# A nanobody against a bacterial YCII-related domain-containing protein

Target, a YCII-related domain-containing protein or one domain of it: MRIICLLLLGTFLATPGFAQGNSVAGQEEPLPLPTEWETYYVMLIRPGPVVEWQNEALQELMNDHIQYQLRLQADGRAIAAGGVAPDSTAAAPLVGFTLLRASSLEEAKLWAEADPAVAAGRFSAEVRTWYVPAGRLSRRD

Starting nanobody: QVQLVESGGGLVQAGGSLRLSCAASGSTFSINIIGWYRQAPGKQRELVAAIKRNDRLYYADSVKGRFTLSRDNAKNTVYLQMNSLKPEDTAVYYCNVEGAGRYWGQGTQVTVSS

Modelled complex:
Amino acid sequence: MRIICLLLLGTFLATPGFAQGNSVAGQEEPLPLPTEWETYYVMLIRPGPVVEWQNEALQELMNDHIQYQLRLQADGRAIAAGGVAPDSTAAAPLVGFTLLRASSLEEAKLWAEADPAVAAGRFSAEVRTWYVPAGRLSRRD
Amino acid sequence: QVQLVESGGGLVQAGGSLRLSCAASGSTFSINIIGWYRQAPGKQRELVAAIKRNDRLYYADSVKGRFTLSRDNAKNTVYLQMNSLKPEDTAVYYCNVEGAGRYWGQGTQVTVSS
């Protein structure tokens, strides 16, 4: 019995047993609102204040930076890390992004500042708190 | 490579004090952060205190005002002075360094009896 009551009556706007929570044909049902939130920390990586580098020293520093970011992921401190294509129109473009699982903002900042490239000033890091609905991100053990 | 030697753990009554030390040797120029973690039985390892190359200090909220981290740069050694100890401080304490690499000490047991 698809919509016979609606067709037969012609005037009232609701069809019993047909669609949950929708009084207007064609509207999609709203998604449930989150009931719980998780806290993560976002490490935003930009060019830092030190701009003059010897080629070999920069190559070594960038290798150390990559190893550090890989280690954060391997030991479960980071969920993901990656480079960001810079916006060529920005004065201080975002060049990297790391999603951290830390117990506090202070701990996340400590990990960000321990990055060899941040410590040496090749990059600067900004750490921000990120709230996301619970159960949306995979755990890494 | 970096080697870490920890000392100073032991058994102490609540309200007492202990001083942990961690001496770093080897290729220490690549160290950006040095500090202490602890792990109680059945618990996750947690960061307790750390000092960065620029001498900025971090303390976990649970130890602020009771623990003091200091560094002797001439000896590549850090000290954790633990005062007003509580049974909740009972754990294995690990020295840790991180920068280009990450290194751990062997751990030293701290037991605080009530």
């Amino acid at each position: 019995m698809r919509i016979i009551c609606l067709l037969l009556l012609g005037t009232f706007l609701a069809t019993p047993g047909f669609a949950q929570g929708n009084s207007v044909a064609g509207q999609e049902e709203p998604l449930p609102l989150p009931t719980e939130w998780e806290t993560y920390y976002v490490m935003l990586i930009r060019p830092g204040p030190v701009v003059e580098w010897q080629n070999e020293a920069l190559q070594e520093l960038m290798n150390d930076h990559i190893q550090y970011q890989l280690r954060l992921q391997a030991d479960g401190r980071a969920i993901a890390a990656g480079g960001v294509a810079p916006d060529s129109t920005a004065a201080a473009p975002l060049v990297g992004f790391t999603l951290l699982r830390a117990s506090s903002l202070e701990e996340a900042k400590l990990w960000a500042e321990a990055d060899p490239a941040v410590a040496a000033g090749r990059f600067s890091a900004e750490v921000r708190t990120w709230y996301v609905p619970a159960g949306r991100l995979s755990r890494r053990d | 490579q970096v080697q870490l030697v920890e000392s100073g753990g032991g058994l102490v009554q609540a309200g007492g004090s202990l001083r942990l030390s961690c001496a770093a040797s080897g290729s220490t120029f690549s160290i950006n952060i040095i500090g202490w973690y602890r792990q109680a039985p059945g618990k996750q390892r947690e960061l307790v205190a750390a000092i960065k190359r620029n001498d900025r200090l971090y303390y976990a909220d649970s130890v602020k005002g009771r623990f003091t981290l200091s560094r002797d740069n001439a000896k590549n050694t850090v000290y954790l002075q633990m005062n007003s100890l509580k049974p909740e401080d009972t754990a294995v304490y690990y020295c840790n360094v991180e920068g280009a690499g990450r290194y751990w000490g062997q751990g030293t047991q701290v037991t605080v009896s009530s």

The site is largely helical. Target residues L110 and A114 form a hydrophobic patch, bordered by the acidic E106, E107 and E113. The binder's CDR3 meets a region of mixed charge, formed by target D64, R71, D75 and R77.

Structures and outcomes alike are computed rather than measured, so every statement about binding is a prediction. Numbering is sequential along each chain and follows no antibody scheme. Substitutions are always in the binder, and each variant is compared with its parent sequence, the best design so far.

## The hydrophobic patch and its borders

With the starting sequence as the baseline, I33→H plus E98→D greatly lowers predicted affinity. In the parent, I33 of CDR1 rests on target L110 and A114, while E98 of CDR3 forms salt bridges with target R71 and R77. The variant cannot be placed reliably on the target. Histidine may be too polar for the patch, or aspartate too short for the arginines, and neither is kept.

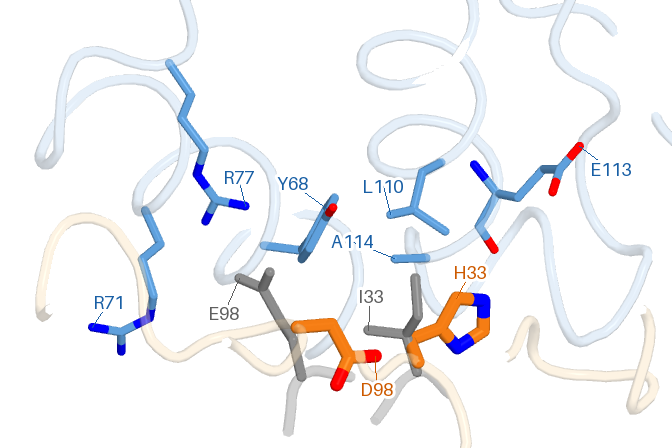
I33→H and E98→D near target R71, R77, L110 and A114, with old side chains gray, new ones orange and target residues blue. The close-ups each come from a single predicted structure, whose polar contacts are dashed; a bond that most other predictions lack is treated as absent in the text.

Modeling suggests that N32→D with Y58→N loosens binding sharply. N32 in CDR1 had hydrogen-bonded to the backbone of target A114, and Y58 in CDR2 had covered target E106 and L110. No dependable complex emerges, and the parent stands. Aspartate lacks asparagine's hydrogen-bond donor, which may matter, but the two effects cannot be separated.

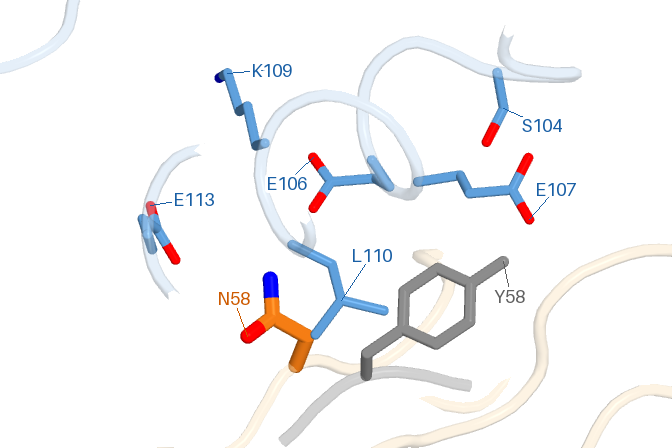
Y58→N beside target E106, E107 and L110.

When it comes to K52→T with Y58→A, predicted binding gets much better. In CDR2, threonine gives up lysine's salt bridge to target E113 and its contact with L110, but still touches E113. Alanine keeps target L110 and releases E106. Framework Y37 gains hydrogen bonds to target E107 and W111, and binder E98 is no longer close to the like charge of target D75. Smaller side chains may let the nanobody seat more favorably. Both substitutions are carried forward.

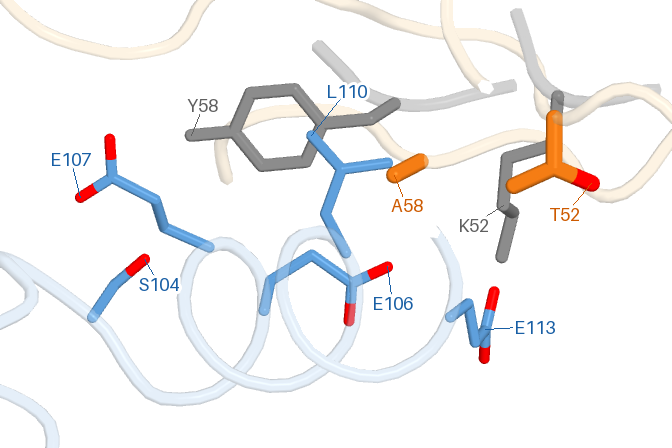
Y58→A and K52→T with target E106, L110 and E113.

Against this new parent sequence, N32→Y keeps predicted affinity near baseline. Tyrosine trades the hydrogen bond to target A114 for packing against target Y68 and P116. The nanobody shifts, bringing I33 onto target W111 but breaking the salt bridge from E98 to target R71. Gains and losses appear to cancel, and N32 stays.

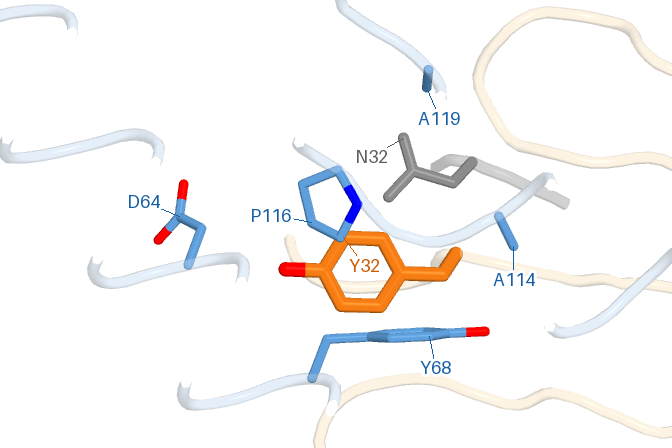
N32→Y among target Y68, A114 and P116.

The modeled complex suggests that R53→F with G101→W loosens binding. Either side chain at CDR2 position 53 lies against target A119, and either residue at CDR3 position 101 only grazes target R71. The contacts do not explain the loss, and the parent is retained.

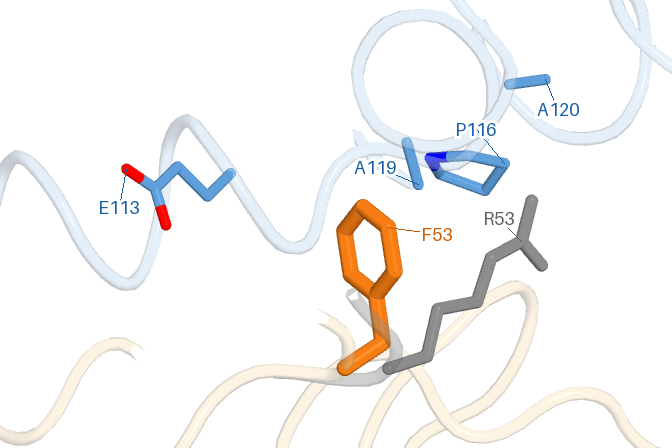
R53→F near target P116 and A119.

## CDR3 and the loops over the patch

As for A50→G with A100→R, predicted binding gets better. R100 in CDR3 preserves the backbone hydrogen bond to target R71 and adds packing and a salt bridge with target D64. G50 in CDR2 loses most of alanine's contact with target L110. The new charge pair is a plausible source of the gain, although no variant isolates it. Both substitutions enter the parent sequence.

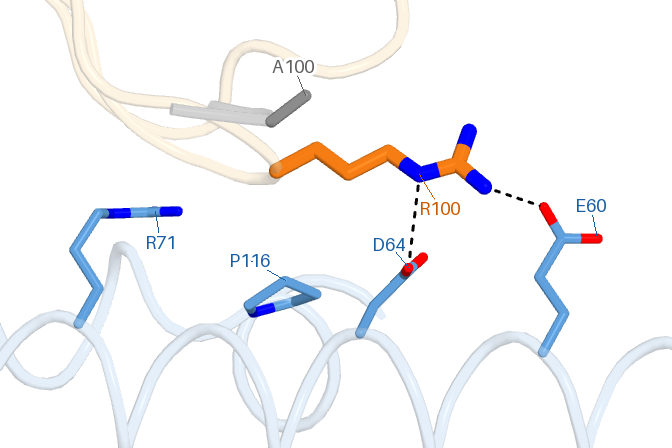
A100→R with target E60, D64 and R71.

Relative to that parent, T52→I plus R102→P greatly lowers predicted affinity. T52 had touched target E113, while R102 in CDR3 had paired with target D75 and lain along R71 and R77. The variant has no trustworthy docked position and is dropped. Proline removes a charge and constrains the backbone, and isoleucine puts hydrocarbon beside an acid, so either could be responsible.

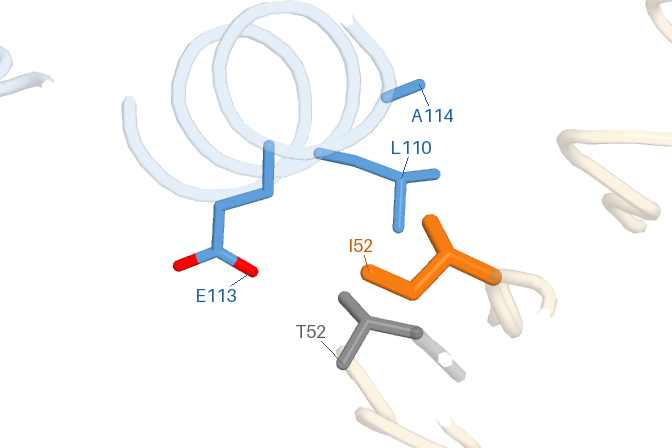
T52→I beside target L110, E113 and A114.

Modeling suggests that T52→Q with E98→Y loosens binding severely. Glutamine lengthens the side chain facing target E113, and tyrosine removes the negative charge that engaged target R71 and R77. Losing those salt bridges is a reasonable explanation, but there is no reliable complex in which to check it. The parent is unchanged.

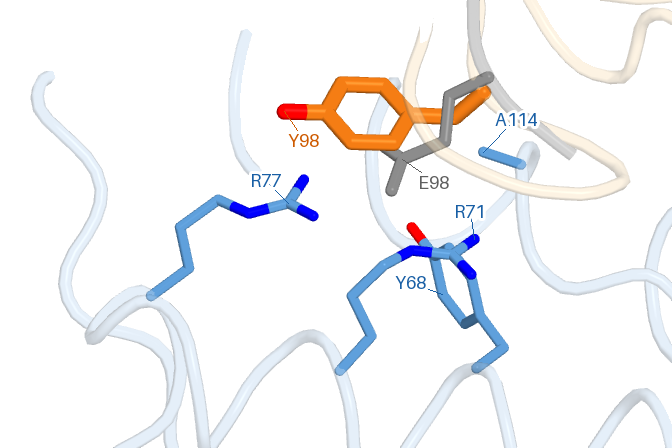
E98→Y, with the variant laid onto the earlier design's pose, near target Y68, R71 and R77.

With I33→A and R56→K, predicted binding stays about where it was. Alanine still reaches target L110 but loses A114. At CDR2 position 56, lysine reproduces arginine's packing and salt bridge with target E113, suggesting that either positive side chain can serve. Neither substitution is adopted.

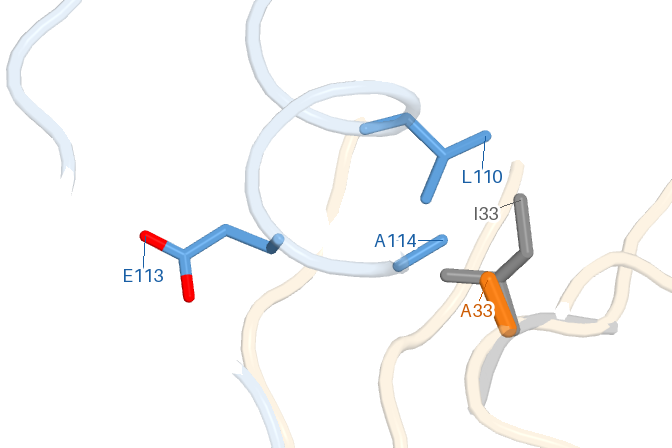
I33→A facing target L110 and A114.

## The target's arginines and acidic rim

With the parent sequence as the baseline, Y59→H plus E98→N greatly lowers predicted affinity. CDR2 position 59 only brushes target E106, before and after. Neutral N98 replaces the salt bridges to target R71 and R77 with a backbone hydrogen bond to R77. The nanobody moves, and its N32 leaves target A114 and A119. The missing charge probably contributes, though H59 may too. The variant is set aside.

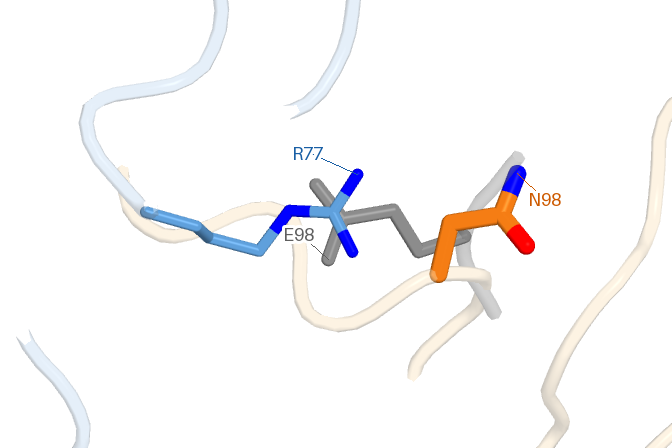
E98→N beside target R77, with the old binder laid onto the new pose.

The modeled complex suggests that G101→L loosens binding. Leucine, like glycine, scarcely meets target R71, but its neighbors suffer: E98 loses its salt bridge to that arginine, and G99 its backbone hydrogen bond. Glycine may permit a loop shape that bulky residues disturb, which would also fit the earlier variant containing W101. G101 stays.

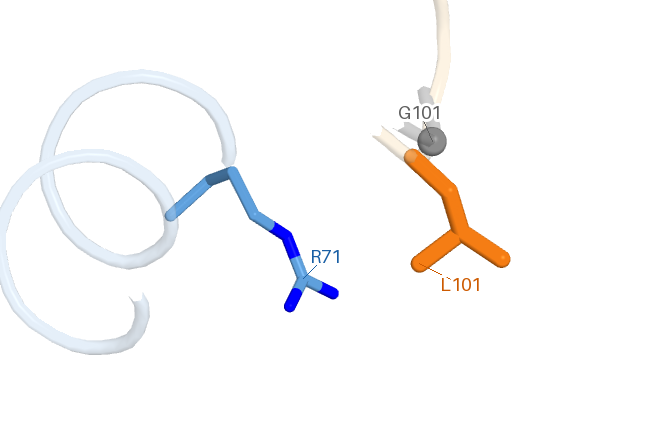
G101→L beside target R71, with the old binder laid onto the new pose.

When it comes to Y59→D, predicted binding gets worse. Contact with target E106 remains marginal. Elsewhere, Y37 loses its packing with target E107 and E98 with target A114, while R53 gains target A119. A negative charge near the acidic rim may unsettle the fit, and tyrosine is retained.

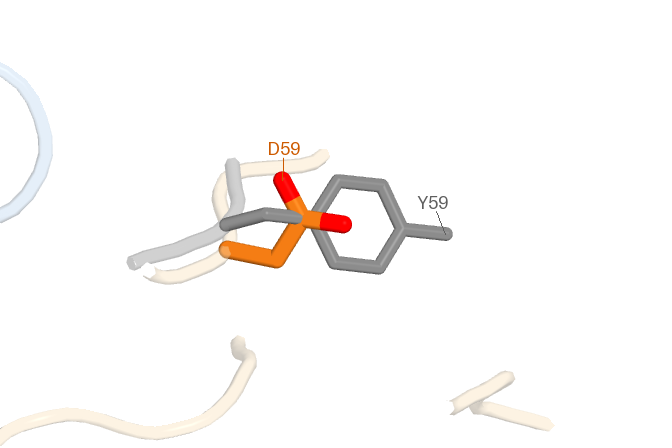
Y59→D, with no target residue close enough to be drawn.

Compared with the parent, G99→R plus R102→S lowers predicted affinity. Neither new residue holds a steady contact, so the backbone hydrogen bond to target R71 and the salt bridge to target D75 both disappear. The nanobody repositions, and new contacts such as I33 with target W111 apparently fail to compensate. Arginine at 99 does not take over the role of R102, and the parent stands.

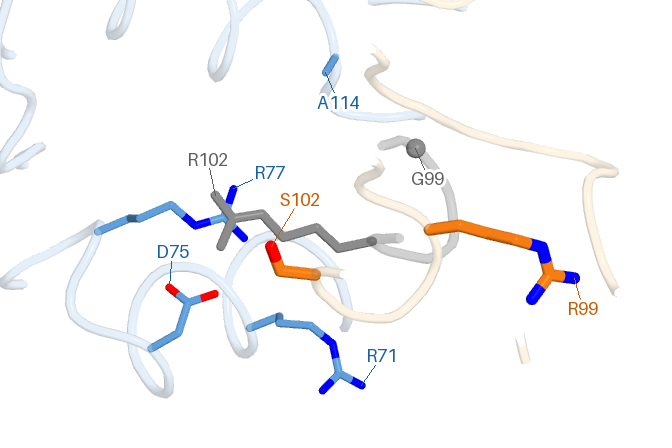
R102→S and G99→R near target R71, D75 and R77.

Modeling suggests that T52→W with R56→M loosens binding drastically. Both parent residues touch target E113, R56 through a salt bridge that methionine cannot make. Tryptophan may also crowd the helix, although the variant's placement is too uncertain to show this. Neither is kept.

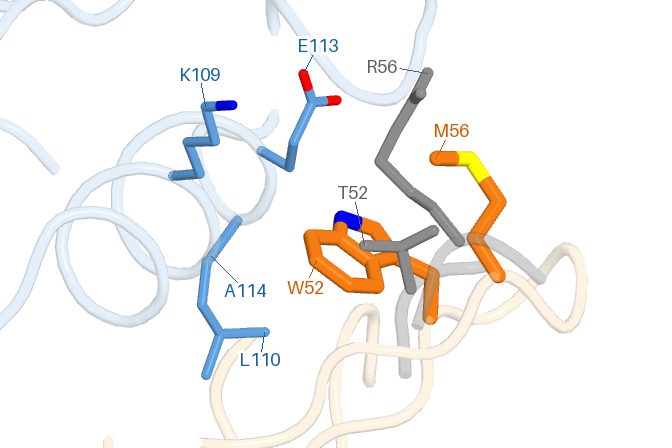
T52→W and R56→M near target K109, L110 and E113.

As for T52→S with R102→G, predicted binding gets worse. Serine adds a hydrogen bond to target E113, but glycine forfeits the salt bridge to target D75. Framework Y37 also loses target E107, and binder R56 approaches the like charge of target K109. These costs seem to outweigh the new bond, and the parent is retained.

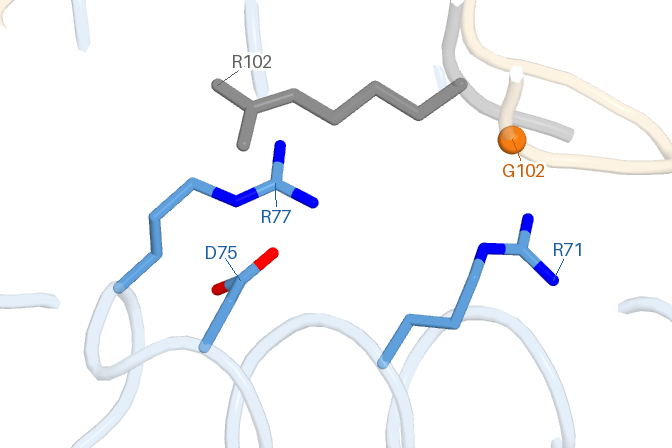
R102→G with target R71, D75 and R77.

## CDR1 against target L110 and A114

With the parent sequence as the baseline, I33→V raises predicted affinity. Valine is one carbon smaller, yet still covers target L110 and A114, and binder R56 gains a salt bridge to target E106. The trimmed side chain may let CDR2 settle against the acidic rim without surrendering the A114 contact that alanine lost. V33 is carried forward.

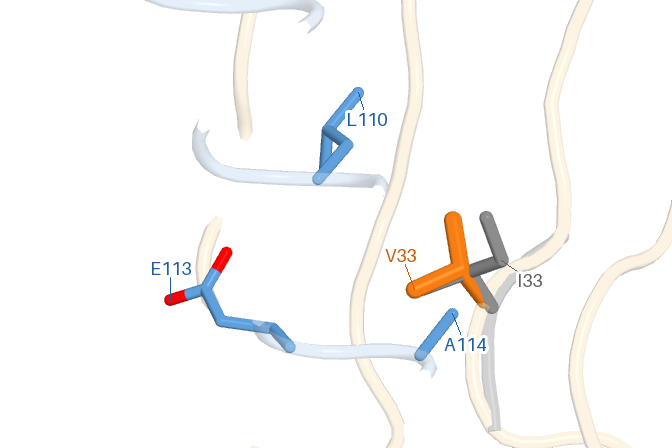
I33→V against target L110, E113 and A114.

## What the site asks of a binder

The best design overall carries I33→V, A50→G, K52→T, Y58→A and A100→R. It is predicted to bind far better than the start, with a confidently modeled interface.

Final nanobody: QVQLVESGGGLVQAGGSLRLSCAASGSTFSINVIGWYRQAPGKQRELVAGITRNDRLAYADSVKGRFTLSRDNAKNTVYLQMNSLKPEDTAVYYCNVEGRGRYWGQGTQVTVSS

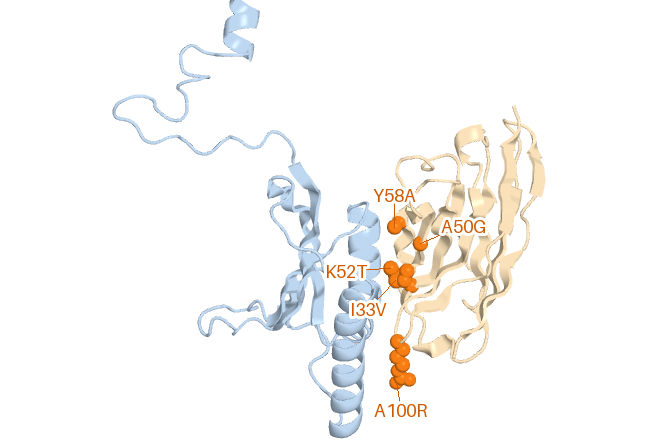
The whole final complex, with the target pale blue, the binder pale orange and side chains that differ from the start as orange spheres.

Around target L110 and A114, the predictions favor compact binder residues: hydrophobic valine at 33, and threonine at 52 with alanine at 58, which share their credit. The framework also carries part of the interface, with L47 against target L110 and Y37 hydrogen-bonded to target E107 and W111. Binder N32 holds the backbone of target A114, though tyrosine does about as well through other contacts.

Beyond the patch, the predictions favor complementary charges. Binder E98 pairs with target R71 and R77, R100 with target D64, R102 with target D75, and R56 with target E106 and E113. Glycines at binder positions 99 and 101 appear to help CDR3 present its charges and backbone.

The predictions argue against bulk at binder position 101 and an acid at 59, even though these residues hardly meet the target. Every variant that replaces E98 or R102, or enlarges T52, also fares worse. Each of those carries a second substitution, so the case for avoiding such changes rests on a repeated pattern rather than an isolated test.